Nanobody replacements against Secreted protein

The target, Secreted protein (possibly a single domain of it): MTGSGPPLLFLDVDGPLIPFGAPPPAGYPTYPGPGSGPSGNPLVARVDPALGRRLLGLPCELVWATTWLADANDCLSPRLGLPQLPYVDWPVVDGTKGDGQLHWKTRTLVARAAGRAFAWVDDEISPADRRWVDAHSPGPALLHRVDPRVGLTEADFTALDAWLRTV

The starting nanobody, numbered sequentially along its chain: EVQLQESGGGLVQAGGSLRLSCAASGRTFIIYIIGWFRQAPGKEREFVAEIRWSSGSTYYADSVKGRFTISRDNAKNTVYLQMNSLKPEDTAVYYCAATREARLDEYYWGQGTQVTVSS

Computed backbone of the complex, before any changes:
């Protein structure tokens, strides 16, 4: 038993759920979906609703870790069939605190986990992030990078599920 | 919410340069896309350039590519538009604007700053 409560999974939107970059020749697939909310971002149509069932099947507490903030609950949760999730409300950024190579989310996510085991699913994770988290996280952490060109895949879910069951 | 204040407009001769500043205050800026728009007399407001605060990614209108550069200074919470090789057709009121990725149809606007390029 490490930390209190189930492990956390910090989930980014852009990349893991909304693929971008090098689309296939016919363009990225789009999906019809309910509950889009008052979004002005047309890329929401790229979110595959089937990912929701896979996310809910993971043995963890899901937390939005995205620049979308609460809008992820308005625009994405209904499409994915997710309940309203907690989200990370990022601190006011003064722009001078990082060491330049650490992702801007990294310190905040470790603090938010507060010693609970956590996975972080994002398209922007570096070796510097892994070293810093290894040195500073009181609990176990998995920094799981996804390829933003394709987003979350079955292999990702298999790896996440396996890790989450060990903590 | 975010509040925006532009500065740096003025009169400049064709071929010259100006740097516009957009100082942002309020909530965490990491969630915003900050951009510049311009409006010449009798024309609709048009997009010029944008930068995503979180990633630093930039995008430019074709009419300004290679001449204008948008950048940010995280320490000062400020976005800059460096305008080089200015032409009389660049004459306009320039507006700083902010939006969130989830709300691309909702903008917070600054008051605007006049740029006049004389031939």
């Amino acid at each position: 038993m490490t930390g209190s409560g189930p492990p956390l999974l910090f989930l980014d939107v852009d990349g893991p759920l909304i693929p971008f970059g090098a689309p296939p020749p016919a363009g990225y697939p789009t999906y019809p979906g309910p509950g889009s909310g008052p979004s002005g971002n047309p890329l929401v149509a790229r979110v595959d609703p089937a990912l929701g069932r896979r996310l809910l099947g993971l043995p963890c507490e899901l937390v939005w870790a995205t620049t979308w903030l609460a809008d992820a609950n308005d625009c994405l949760s209904p499409r994915l069939g997710l309940p309203q999730l907690p989200y990370v409300d990022w601190p006011v950024v003064d722009g001078t605190k990082g060491d330049g190579q650490l992702h801007w989310k990294t310190r905040t996510l470790v603090a938010r986990a507060a010693g609970r085991a956590f996975a972080w699913v994002d398209d922007e994770i570096s070796p510097a992030d892994r070293r810093w988290v290894d040195a500073h996280s009181p609990g176990p952490a998995l920094l799981h990078r996804v390829d933003p060109r394709v987003g979350l895949t079955e292999a990702d879910f298999t790896a996440l599920d396996a890790w989450l069951r060990t903590v | 919410e975010v509040q925006l204040q532009e500065s740096g407009g003025g009169l400049v001769q064709a071929g010259g340069s100006l740097r516009l500043s957009c100082a942002a205050s309020g909530r965490t800026f990491i969630i915003y896309i900050i951009g510049w728009f311009r409006q010449a007399p009798g024309k609709e407001r048009e997009f010029v350039a944008e930068i995503r605060w979180s990633s630093g990614s930039t995008y430019y209108a074709d009419s300004v590519k290679g001449r204008f550069t948008i950048s940010r200074d995280n320490a000062k919470n400020t976005v800059y538009l460096q305008m080089n090789s200015l032409k009389p057709e660049d004459t306009a009121v320039y507006y700083c604007a902010a939006t969130r990725e989830a709300r691309l149809d909702e903008y917070y606007w600054g008051q605007g700053t006049q740029v006049t390029v004389s031939s």

All structures and outcomes here were computed, and no affinity measurement backs them.

The first mutant, p.Arg100Tyr + p.Ala102Arg, altered the nanobody's CDR3. Arg100 had formed a salt bridge with target Asp71, while Ala102 had rested against target Trp68 and Asp71 and hydrogen-bonded through its backbone to target Ser39. The pair underperformed in silico and was dropped. No reliable binding arrangement emerged. Losing the salt bridge or crowding the alanine's space could have been responsible.

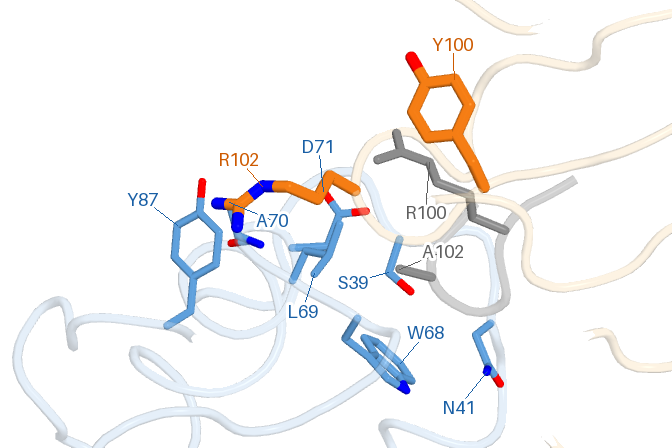
The p.Arg100Tyr + p.Ala102Arg sites near target Ser39, Trp68 and Asp71, with old side chains gray, new ones orange and target residues blue. Only one of the repeated predictions is pictured each time, with dashes for its possible hydrogen bonds; the text counts only contacts that most of the models share.

In p.Asp105Gly, a CDR3 aspartate with no lasting target contact lost its side chain. Predicted affinity increased, and this mutant became the parent for further replacements. Gly105 made no lasting contact either, but binder Leu104 now met target Leu43, and binder Ala102 lost its bond to target Ser39. Glycine's flexibility may have let the loop settle differently.

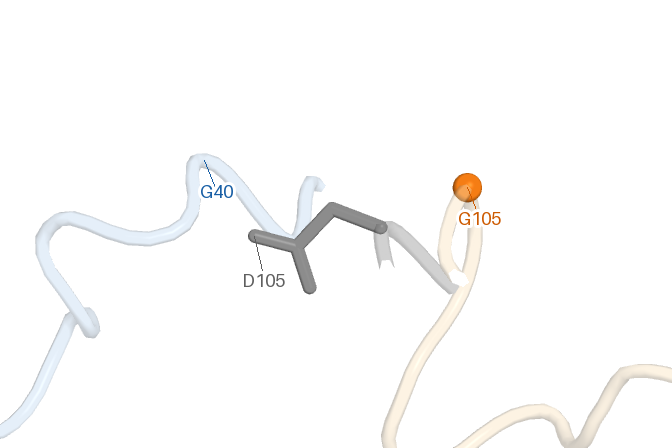
The p.Asp105Gly site beside target Gly40.

Next came p.Thr28Asn + p.Ser57Arg, at CDR1 and CDR2 positions that had not consistently touched the target in the parent. The modelled interface improved, and both replacements were kept. Asn28 grazed target Trp90 and Pro91, Arg57 lay against target Phe20, and binder Glu101 gained a hydrogen bond to target Trp68. Arginine's long, cationic side chain suits an aromatic partner, although neither replacement was tested alone.

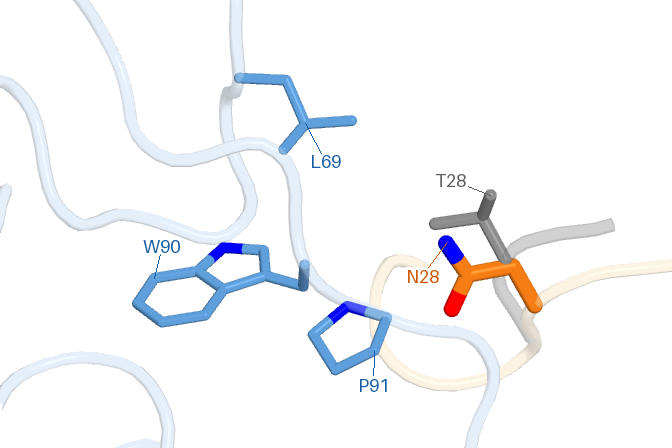
The p.Thr28Asn site with target Leu69, Trp90 and Pro91.

The mutant p.Glu101Gln + p.Glu106Tyr removed two CDR3 charges. Glu101 had sat near the similarly charged target Asp14, touching target Leu43 and Trp68 and hydrogen-bonding to Trp68 and, through its backbone, target Asn41. Glu106 had no regular partner. Predicted affinity decreased sharply, so the parent stayed. Without a dependable model of the complex, neither replacement could be singled out.

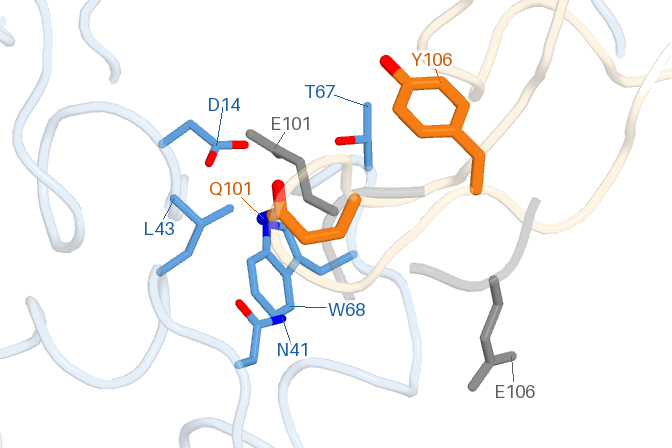
The p.Glu101Gln + p.Glu106Tyr sites with target Asp14, Asn41 and Trp68.

Before p.Ile30Val + p.Tyr59Phe + p.Arg103Tyr, Ile30 in CDR1 had nestled against target Val93 and Trp104, Tyr59 in CDR2 had brushed target Phe20, and Arg103 in CDR3 had formed a salt bridge with target Asp71. The combination was predicted to be harmful and was discarded. Val30 touched target Trp90 and Trp104, Phe59 had no steady partner, and Tyr103 met target Asp71 without charge pairing. Binder Glu101 also lost its hydrogen bond to target Trp68, so several losses may have added up.

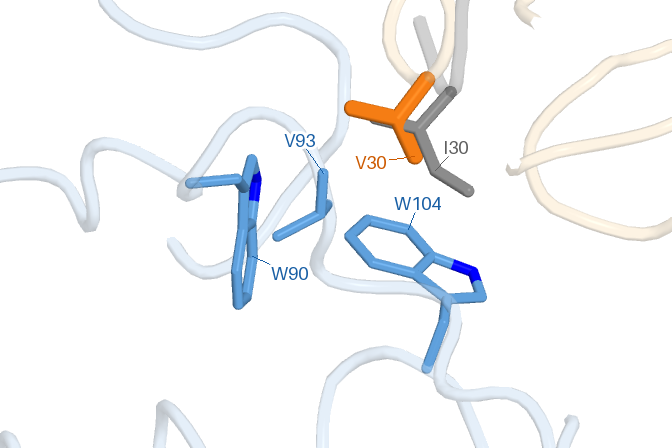
The p.Ile30Val site among target Trp90, Val93 and Trp104.

With p.Ile30Leu + p.Glu101Tyr + p.Leu104Met, three contacting residues changed. Ile30 had touched target Val93 and Trp104, Glu101 had bonded to target Asn41 and Trp68, and Leu104 had leaned on target Pro42 and Leu43. The mutant underperformed badly in silico and was set aside. It could not be placed convincingly on the target, perhaps because tyrosine was too bulky for position 101.

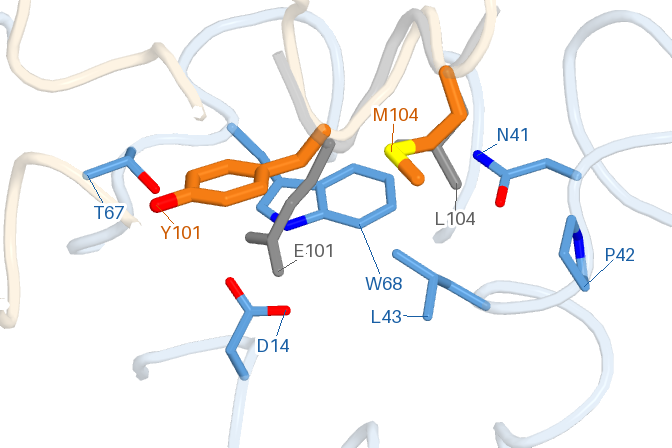
The p.Glu101Tyr + p.Leu104Met sites with target Asp14, Pro42, Leu43 and Trp68.

The pair p.Phe29Leu + p.Arg52Tyr replaced CDR1 and CDR2 residues that lacked stable target contacts. It outperformed the parent in silico and took its place. Neither new side chain engaged the target steadily, although binder framework residue Ala75 gained a backbone-to-backbone hydrogen bond with target Gly95. Contacts at the replaced positions did not explain the gain.

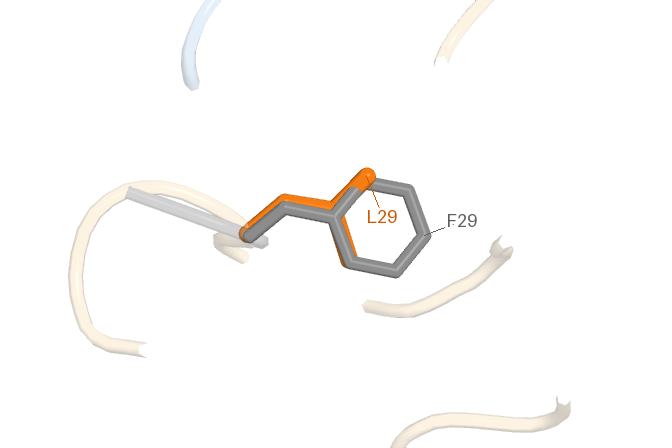
The p.Phe29Leu site, with no target residue near enough to draw.

In p.Arg27Lys + p.Asn28His + p.Leu104Pro, the outgoing Arg27 had skimmed target Val92, Asn28 had lightly touched the target loop from Trp90 to Val93, and Leu104 had contacted target Pro42 and Leu43. The modelled interface deteriorated greatly, and the parent was retained. Lys27 formed a salt bridge and His28 a hydrogen bond with target Asp89, while Pro104 met target Asn41. However, binder Glu101 lost its contact with target Leu43 and its bond to target Trp68. Proline may have distorted CDR3 enough to outweigh the new CDR1 bonds.

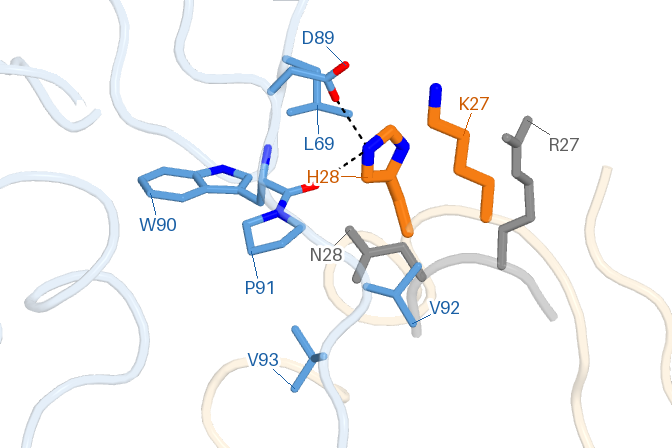
The p.Arg27Lys + p.Asn28His sites along target Asp89 to Val93.

The mutant p.Glu101Gln + p.Arg103Ser + p.Leu104Lys replaced the glutamate near target Asp14, an arginine paired with target Asp71, and the leucine against target Pro42 and Leu43. The set was predicted to be helpful and was carried forward. Gln101 hydrogen-bonded to target Asp14 and Thr67, and binder Arg100 gained bonds to the backbone of target Thr67 and Trp68. Ser103 had no lasting contact, and Lys104 only grazed target Leu43. Exchanging charge repulsion for a hydrogen bond plausibly helped, but the same glutamine had fared poorly alongside p.Glu106Tyr, so its context apparently mattered.

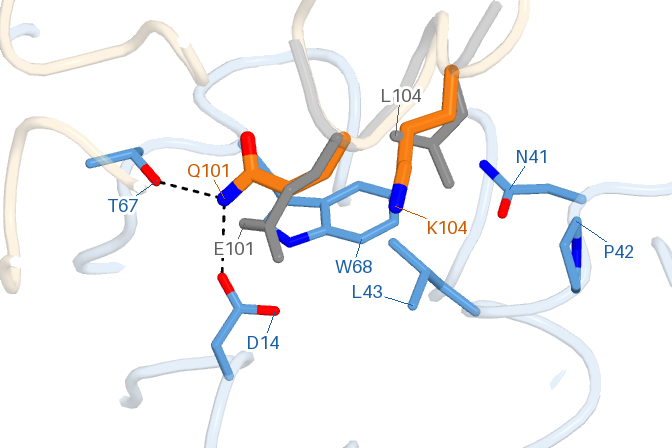
The p.Glu101Gln + p.Leu104Lys sites with target Asp14, Leu43, Thr67 and Trp68.

Within CDR2, p.Tyr52Phe + p.Ser54Gly removed two hydroxyl groups. Tyr52 by then lightly touched target Leu43, and Ser54 sat against target Trp104. Predicted affinity decreased steeply, and neither replacement was kept. No credible complex was obtained. Glycine may have given up the tryptophan contact or loosened the loop, though the tyrosine hydroxyl could also have mattered.

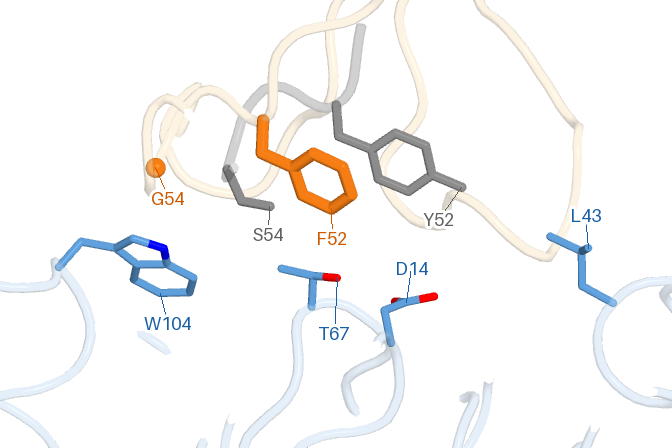
The p.Tyr52Phe + p.Ser54Gly sites with target Leu43 and Trp104.

The single replacement p.Arg100Asp reversed the charge of a residue that had paired with target Asp71 and bonded to the backbone of target Thr67 and Trp68. It was predicted to be very harmful and was rejected. The binder's placement became uncertain. Aspartate would probably repel target Asp71, and its short side chain could not donate arginine's hydrogen bonds.

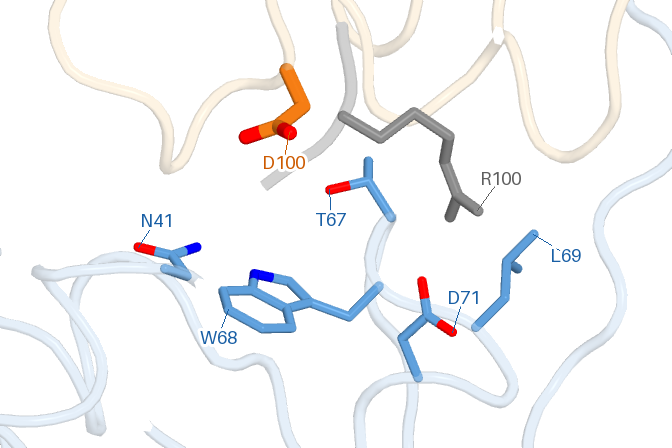
The p.Arg100Asp site near target Thr67, Trp68 and Asp71.

Three starting residues returned in p.Asn28Thr + p.Arg57Ser + p.Gln101Glu. In the parent, Asn28 had hydrogen-bonded to the backbone of target Trp90 and Pro91, Arg57 had rested on target Phe20, and Gln101 had bonded to target Asp14, Asn41 and Thr67. This mutant greatly underperformed in silico and went no further. It yielded no trustworthy binding geometry, possibly because those contacts were weakened and repulsion from target Asp14 returned.

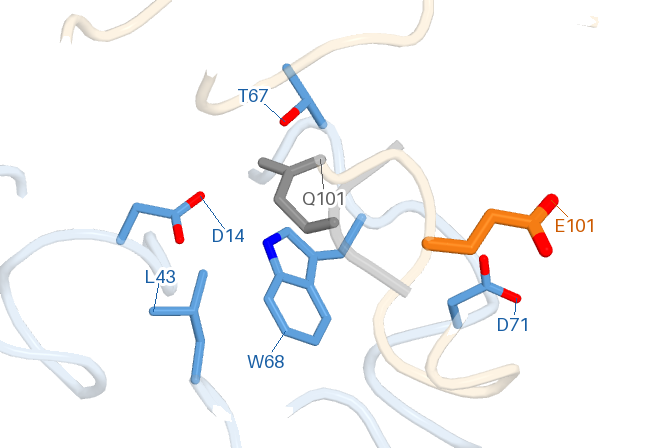
The p.Gln101Glu site beside target Asp14, Thr67 and Trp68.

For p.Ile30Val + p.Arg57Pro, the old partners were target Val93 and Trp104 for Ile30, and target Phe20 for Arg57. The modelled interface deteriorated markedly, leaving the parent in place. Both new residues kept those partners, and binder Tyr52 gained contacts with target Asp14 and Asn41. Yet binder Ile31 lost touch with target Thr67, and binder Arg100 lost its bonds to the target backbone. A shorter side chain or a stiffer CDR2 may have shifted the fit.

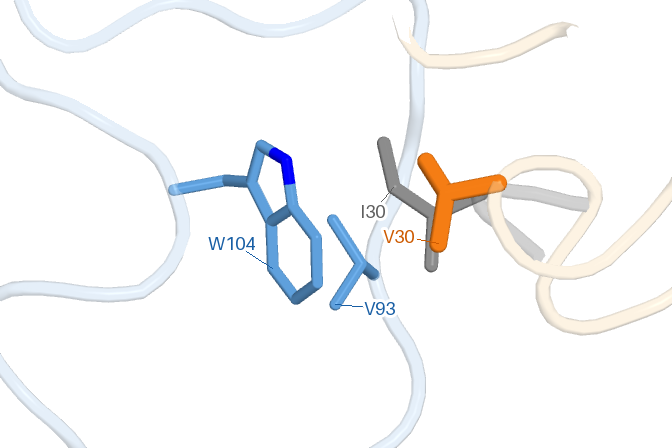
The p.Ile30Val site against target Val93 and Trp104.

The mutant p.Tyr52Glu + p.Arg100Asn + p.Lys104Phe changed the arginine paired with target Asp71 and two residues that had brushed target Leu43. A large decrease in predicted affinity ruled it out. No well-defined complex remained. Losing Arg100 was a likely contributor, as every mutant lacking it had underperformed.

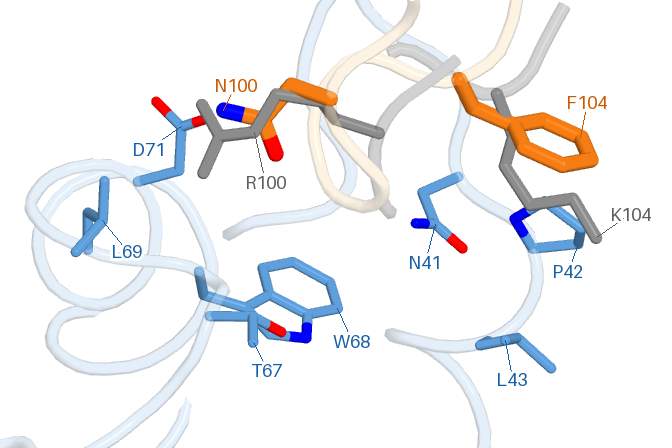
The p.Arg100Asn + p.Lys104Phe sites with target Leu43, Trp68 and Asp71.

In CDR1, p.Asn28Thr + p.Ile30Phe replaced the asparagine bonded to the backbone of target Trp90 and Pro91 and the isoleucine against target Val93 and Trp104. The pair was predicted to be strongly harmful and was not adopted. Its contacts could not be modelled reliably. Threonine may have missed the backbone bonds, or phenylalanine may have crowded the site.

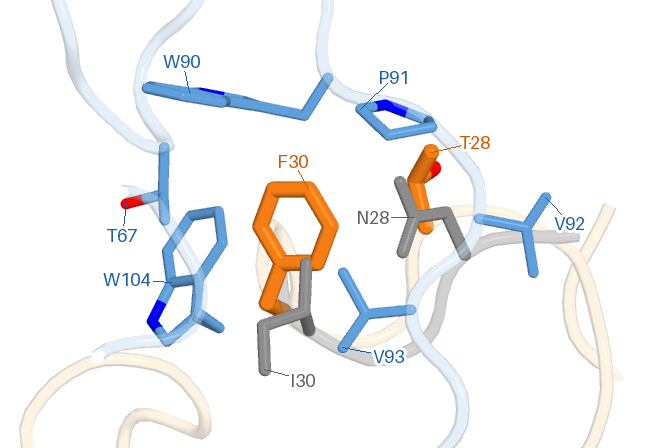
The p.Asn28Thr + p.Ile30Phe sites with target Trp90, Pro91, Val93 and Trp104.

With p.Ile30Glu + p.Tyr52Asp, acids replaced the isoleucine on target Val93 and Trp104 and the tyrosine at the edge of target Leu43. The mutant underperformed severely in silico, and the parent stood. No convincing bound arrangement appeared, possibly reflecting the cost of burying a charge against a hydrophobic patch.

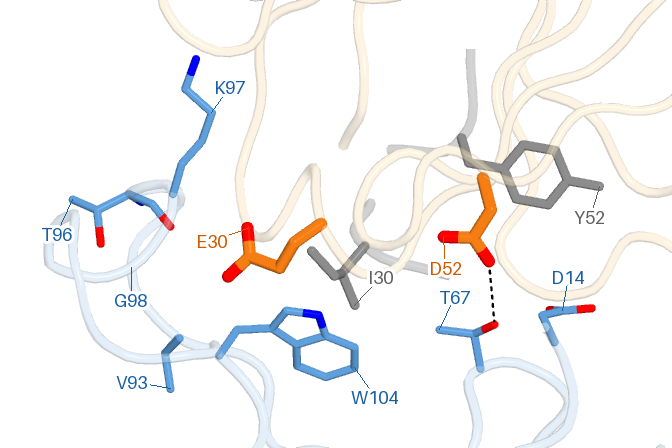
The p.Ile30Glu + p.Tyr52Asp sites with target Asp14, Val93 and Trp104.

The best design overall carried p.Thr28Asn + p.Phe29Leu + p.Arg52Tyr + p.Ser57Arg + p.Glu101Gln + p.Arg103Ser + p.Leu104Lys + p.Asp105Gly. It far outperformed the starting nanobody in silico, with a confidently modelled interface.

Its sequence: EVQLQESGGGLVQAGGSLRLSCAASGRNLIIYIIGWFRQAPGKEREFVAEIYWSSGRTYYADSVKGRFTISRDNAKNTVYLQMNSLKPEDTAVYYCAATRQASKGEYYWGQGTQVTVSS

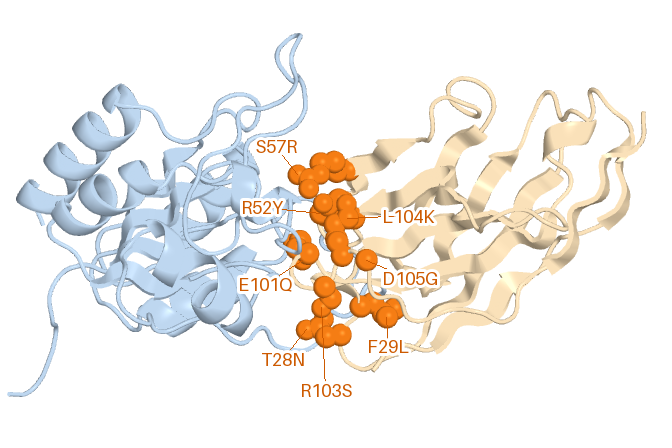
The whole final complex, with the target pale blue, the binder pale orange and side chains differing from the start as orange spheres.

Taken together, the predictions favored a CDR3 that complemented the target's acids. That meant arginine at binder position 100 for target Asp71 and the nearby backbone, a neutral amide at 101 for target Asp14 and Thr67, and a small residue at 102 against target Trp68. In CDR1, they favored Asn28 for the backbone of target Trp90 and Pro91, and Ile30 for target Val93 and Trp104, with the unvaried Ile31 on target Thr67 and Leu69. In CDR2, Ser54 met target Trp104 and Arg57 met target Phe20.

The clearest thing to avoid was an acid at binder position 100. On weaker evidence, drawn from combined replacements, the predictions also disfavored bulky residues at binder positions 101 and 102, proline at 57 or 104, acids at 52, glycine at 54, and every tested alternative to Ile30.